Target, a VapC family toxin of a type II toxin-antitoxin system from Prosthecobacter sp.: MKPYADTNFLTAFYSGGIHATQAERLIQQKATEGGGPIAVTFLTRMEVINSFQQQVYFTRNGVPGVHASPEAAMLEEALFLDDLRDGTFVHLMRIEDETLATVFEELVHRHTIKHGFRAYDSMHVASALILGCDTFWSFDTKARKLAELEGLKVN

Starting binder, a nanobody: QVQLVESGGGSVQAGGSLRLSCAASGYTDSIYVIAWFRQAPGKGDERVAVIRIISGLKNYADSVKGRFTISQDNAKNTVYLQMNSLKPEDTALYYCASLEPESEDGSELNWGQGTQVTVSS

The site comprised target residues from F13 to Q28, the loop from G65 to S69, and a helical face running from E71 toward F89. The binder's CDR3 lay between the target's G16 and H67 loops, CDR2 faced the target helix bearing E24, and the framework reached the target's D82 and D86. Numbering is sequential along each chain, without an antibody scheme. Every structure and outcome here was computed, not measured. Each mutant was compared with the parent sequence, meaning the best design so far.

The first mutant was L99->Y + E102->Q, in CDR3. L99 had packed on the target's A72 and L75, and E102 on its H67. With these replacements, the prediction was tighter binding, and the mutant became the parent sequence. Y99 hydrogen-bonded to the backbone of target Y14, and Q102 made a backbone hydrogen bond with target I18. Either bond, or the removal of a negative charge, may have helped.

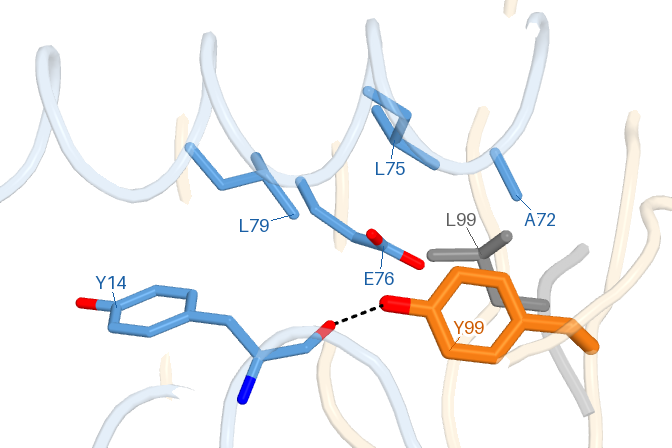
L99->Y beside target Y14, A72 and L75, with the old side chain gray, the new one orange and the target blue. Here and below, any dashes link polar atoms that lie close in one sampled model; the description keeps to bonds found in a majority of the models.

D105->A + L109->V also lay in CDR3, where D105 had bonded through its backbone to target G65 and H67, and L109 had packed on target E71 and A72. The computed outcome was a large decline. A105 kept the backbone bonds, while V109 lost E71 and the binder's Y32 left target A20 and E24. These shifts did not clearly account for so large a drop.

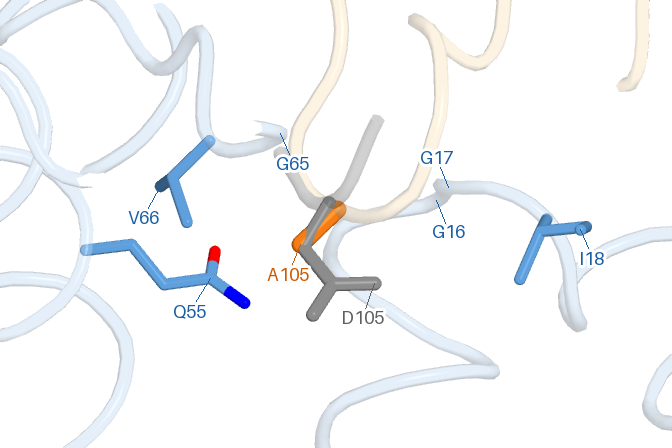
D105->A near target G65 and V66.

In Y32->F + S103->G, the CDR1 tyrosine had hydrogen-bonded to the target's G16 backbone and packed on G16, A20 and E24; S103 in CDR3 had only grazed target I18. Modelling suggested that the pair hindered recognition. G103 gained a backbone bond to I18, but F32 kept only the G16 packing, perhaps the costlier change.

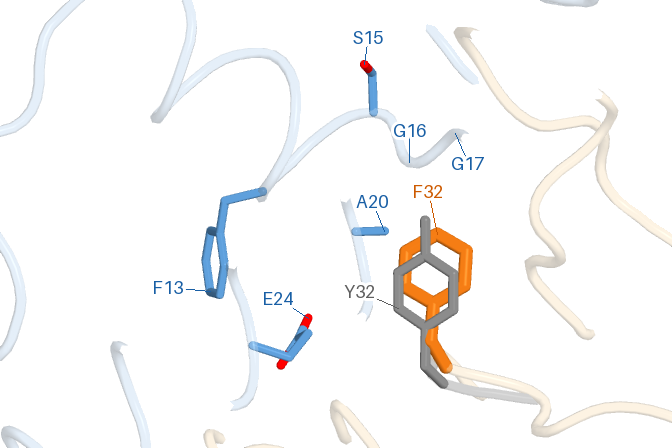
Y32->F with target G16, A20 and E24.

Y32->F was then made alone, against the same contacts with target G16, A20 and E24. Once it was introduced, the predicted interaction weakened. F32 packed on G16 and A20 without the hydrogen bond or the E24 contact, so the hydroxyl seemed useful in this parent sequence.

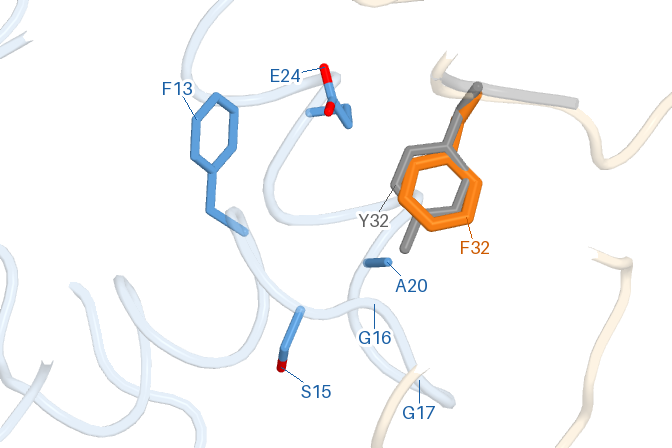
Y32->F alone, near target G16, A20 and E24.

S103->G + L109->V replaced the serine beside target I18 and the leucine on target E71 and A72. In this mutant, the binder's computed hold was weaker. G103 made little contact, while V109 kept both partners and added L75. The binder's Y32 traded its A20 and E24 packing for bonds to the target backbone, leaving no obvious cause.

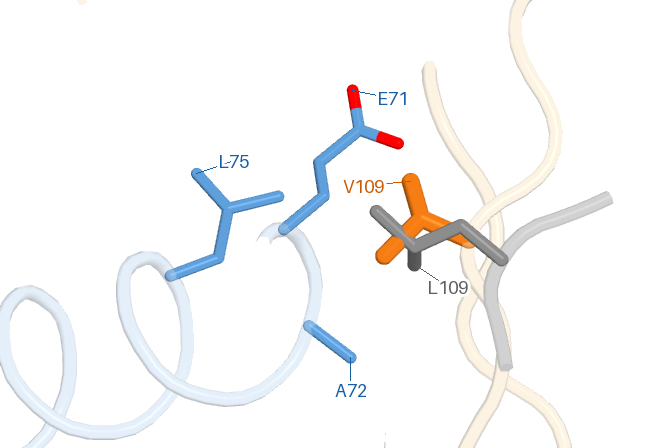
L109->V against target E71, A72 and L75.

Y99->L + D105->A removed the tyrosine bonded to target Y14 and the aspartate whose backbone paired with target G65 and H67. The pair gave tighter predicted binding and became the parent sequence. L99 returned to target A72 and L75, A105 kept the backbone pairing, and the binder's Y32 gained bonds to the target's Y14 and S15 backbone. Leucine plausibly suited that nonpolar patch, and the pairing evidently needed no carboxylate, but neither replacement could be credited separately.

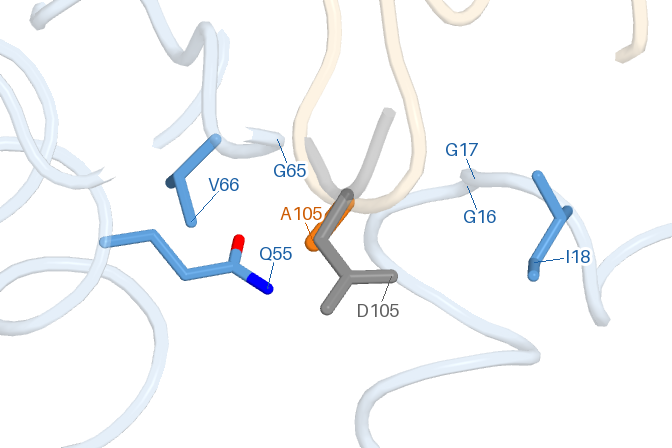
D105->A beside target I18, G65 and V66.

I54->N + G106->N involved two loops. I54 in CDR2 had packed on target T21 and E24, with a backbone bond to Q28, and G106 in CDR3 had lain lightly against the target's G16 and H67 loops. The modelled result was a steep decline. No reliable bound arrangement emerged, so lost nonpolar packing at 54 and crowding at 106 remained conjectures.

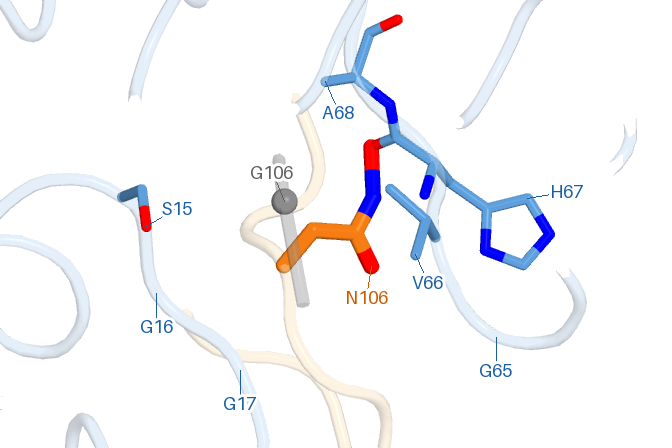
G106->N among target S15, G16, H67 and A68.

R52->L + E104->D came next. R52 in CDR2 had formed a salt bridge with target E24 and a hydrogen bond to the F13 backbone, packing on both. E104 in CDR3 had packed on and backbone-paired with target I18 and G65. The model indicated badly impaired recognition. It could not place this mutant with confidence; leucine's inability to supply arginine's charge or side-chain hydrogen bonds was a likely, though unisolated, cause.

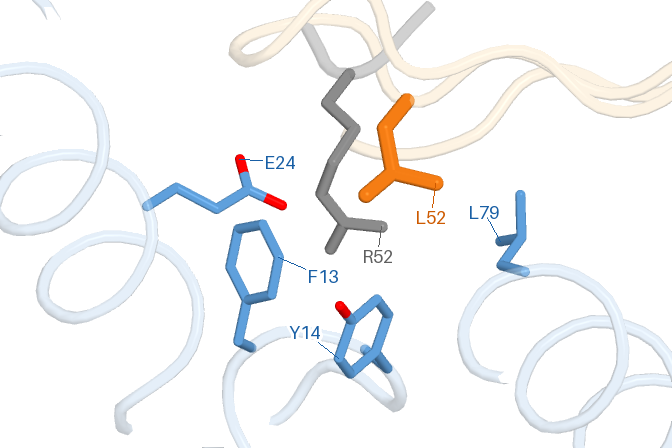
R52->L with target F13 and E24.

In S103->G + L109->K, the serine had by now been touching target G65 and bonding to its backbone, and the leucine still lay on target E71 and A72. With both introduced, the predicted interaction persisted about unaltered, and the parent sequence stayed. G103 lost the bond, while K109 packed on E71, A72 and L75 without a salt bridge. Lysine's aliphatic stem may have stood in for leucine.

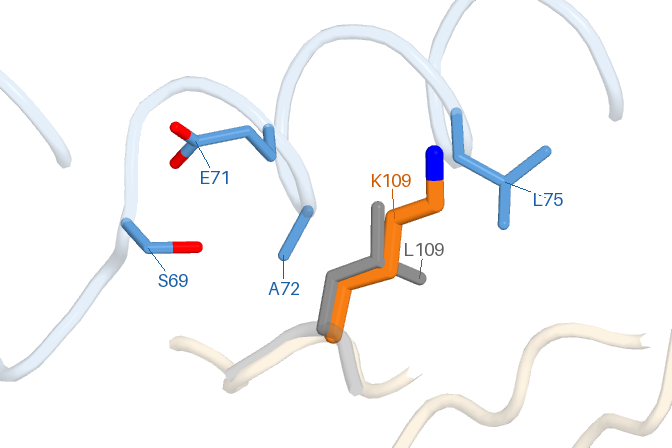
L109->K near target E71, A72 and L75.

S55->G + L57->I altered CDR2, where S55 had hydrogen-bonded to and packed on target E24, and L57 had rested on target I27 and F89. The mutant's modelled hold was far weaker. G55 scarcely reached E24, I57 kept only F89, and the binder's R52 also lost its E24 packing. The support around that target glutamate seemed to have loosened as a whole.

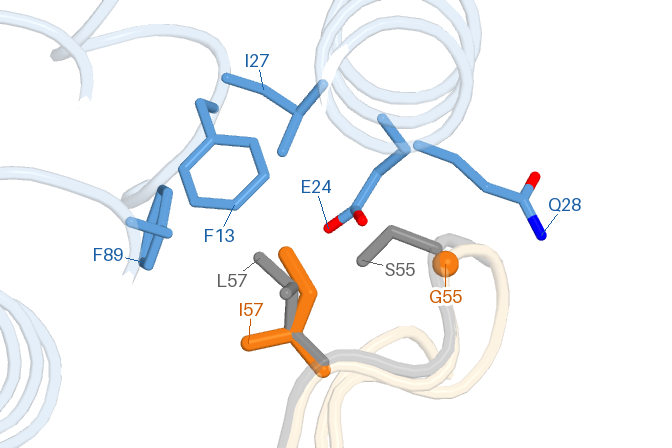
S55->G + L57->I with target E24, I27 and F89.

V50->N + I54->A replaced two nonpolar CDR2 residues, one on target L79 and the other on target T21 and E24. The prediction for this pair was much looser binding. N50 still met L79, but A54 made almost no contact, and the binder's S55 and L57 lost packing too. A polar amide against leucine and a truncated side chain at 54 could each have contributed.

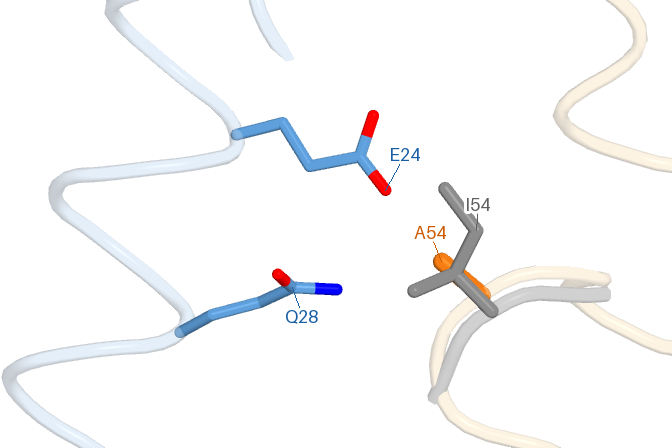
I54->A near target E24 and Q28, with the old binder laid onto the new pose.

V50->L alone enlarged the side chain touching target L79. The computed outcome was a decline. L50 kept that contact, but the binder's S55 lost its packing on target E24. Valine may have fitted the space better, though the contacts changed little.

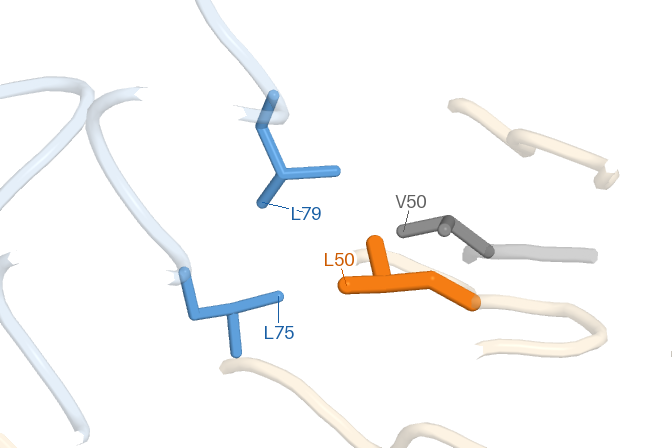
V50->L beside target L75 and L79.

Y32->F was tried again, with the tyrosine now bonded to the backbone of target Y14, S15 and G16 and packed on G16. The model suggested enhanced recognition, and the mutant became the parent sequence. F32 packed on S15 and G16 without those bonds. A partly buried hydroxyl can cost more in lost water contacts than it recovers, but the contacts did not settle the reason. The reversal from the parent sequence carrying Y99 and D105 suggested that the preference depended on CDR3.

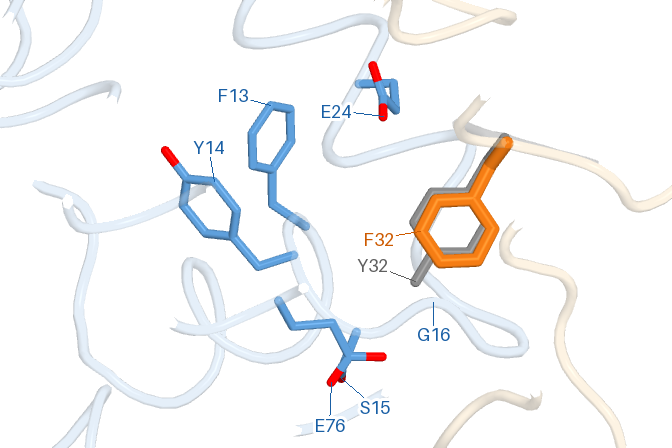
Y32->F with target Y14, S15 and G16.

Q102->K + L109->V replaced residues packed on target H67 and on target E71 and A72, respectively. Once they were introduced, the predicted interaction strengthened, and this became the parent sequence. Both positions kept their partners, while the binder's R47 gained target A78 and its L57 regained target I27. Positive charge may have suited this acid-rich site, although K102 formed no salt bridge. V109 had also appeared in poorer mutants and could not be called beneficial by itself.

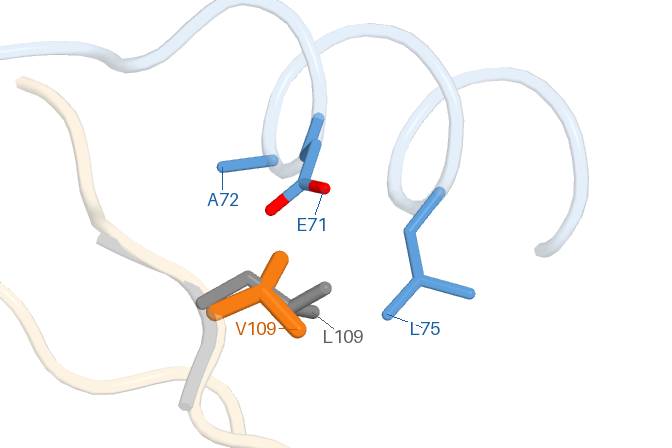
L109->V beside target E71 and A72.

In N59->Y + E104->V, the CDR2 asparagine had hydrogen-bonded to target D83, and the glutamate had paired with target I18 and G65. The binder's computed hold was weaker in this mutant. V104 preserved the backbone bonds and packing, whereas Y59 exchanged the D83 bond for packing on D82. That lost bond was the more visible suspect.

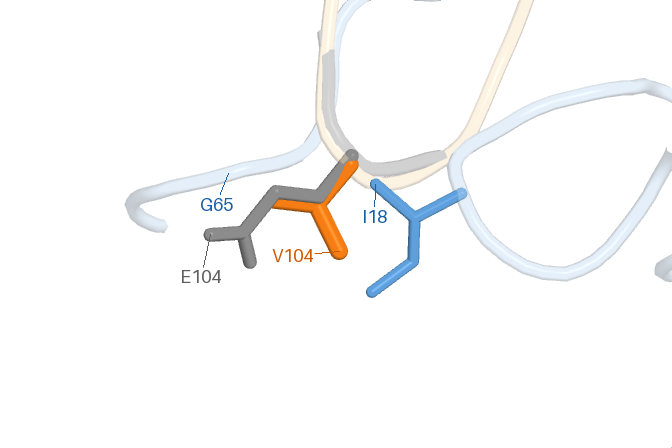
E104->V between target I18 and G65.

F32->S + V50->I changed the ring lying on target S15 and G16 and the valine on target L79. Predicted binding was looser with the pair. I50 kept L79, but S32 merely brushed target E24, and the binder's R52 lost its bond to the target's F13 backbone. Losing the ring probably left the glycine loop uncovered, and extra bulk at 50 may have added to the cost.

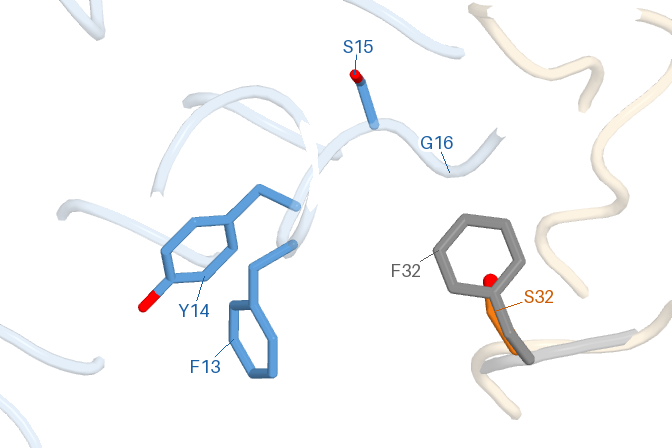
F32->S near target S15 and G16.

L99->I + K102->P altered CDR3 residues resting on target A72 and L75 and on target H67, respectively. The modelled outcome was a sharp decline. I99 kept only L75, P102 moved to target G17, and the binder's E104 lost its packing on target I18. Isoleucine's branching and proline's constrained backbone may have distorted the loop.

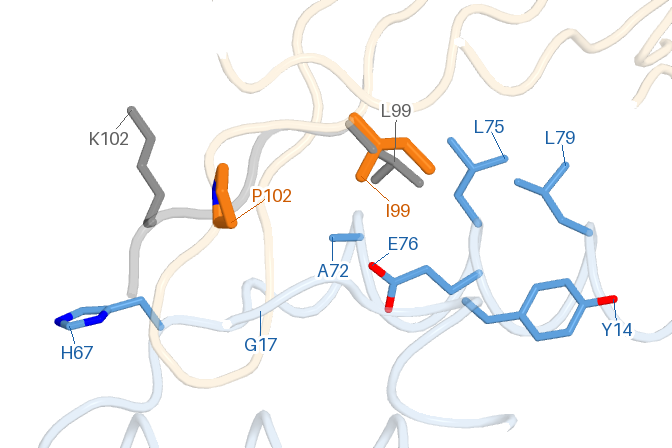
L99->I + K102->P with target G17, H67, A72 and L75.

G106->I + E108->Y replaced the glycine between the target loops and a CDR3 glutamate that had hydrogen-bonded to and packed on target H67. Modelling suggested that recognition was severely hindered. I106 packed on H67, Y108 only skimmed target A72, and the binder's S103 lost its contacts with target G65, V66 and H67. Bulk at 106 may have pushed CDR3 out of place, compounding the lost glutamate bond.

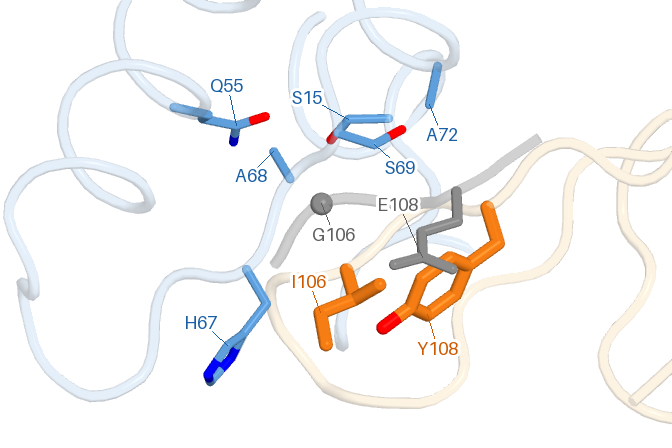
G106->I + E108->Y with target S15, H67 and A72.

The best design carried Y32->F + E102->K + D105->A + L109->V relative to the start. Its predicted binding was far better than the starting binder's, and its interface was modelled with confidence.

Final sequence: QVQLVESGGGSVQAGGSLRLSCAASGYTDSIFVIAWFRQAPGKGDERVAVIRIISGLKNYADSVKGRFTISQDNAKNTVYLQMNSLKPEDTALYYCASLEPKSEAGSEVNWGQGTQVTVSS

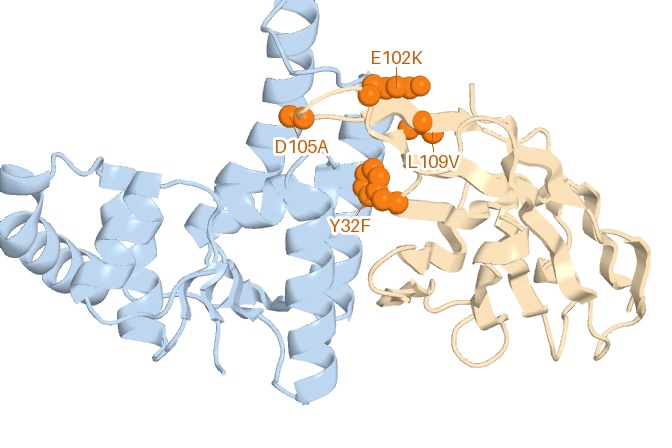
The final complex, with the target pale blue, the binder pale orange and the side chains that differ from the start as orange spheres.

The predictions favored a CDR2 that surrounded target E24, with R52 supplying charge, S55 hydrogen bonds and I54 nonpolar packing. Beside these, L57 covered target I27 and F89, and N59 bonded to target D83. Position 50 did best as a compact valine on target L79, and position 32 as an aromatic ring on target G16, with phenylalanine preferred in the later background. The framework's R47 and K65 formed salt bridges with target D82 and D86 but were never varied.

In CDR3, the predictions favored preserving the backbone pairing of positions 104, 105 and 107 with the target's I18 and G65 to S69 loop, along with glycine at 106 and E108 on target H67. The best combination had leucine at 99 on target A72 and L75 and no acid at 102 or 105, while position 109 accepted several side chains with aliphatic character. Mutants that stripped the side chains around target E24, enlarged position 50 or 106, or put proline at 102 all fared worse in the models. Most of that evidence came from paired replacements, and even a single replacement reversed its predicted effect between parent sequences, so each preference was best read in its context.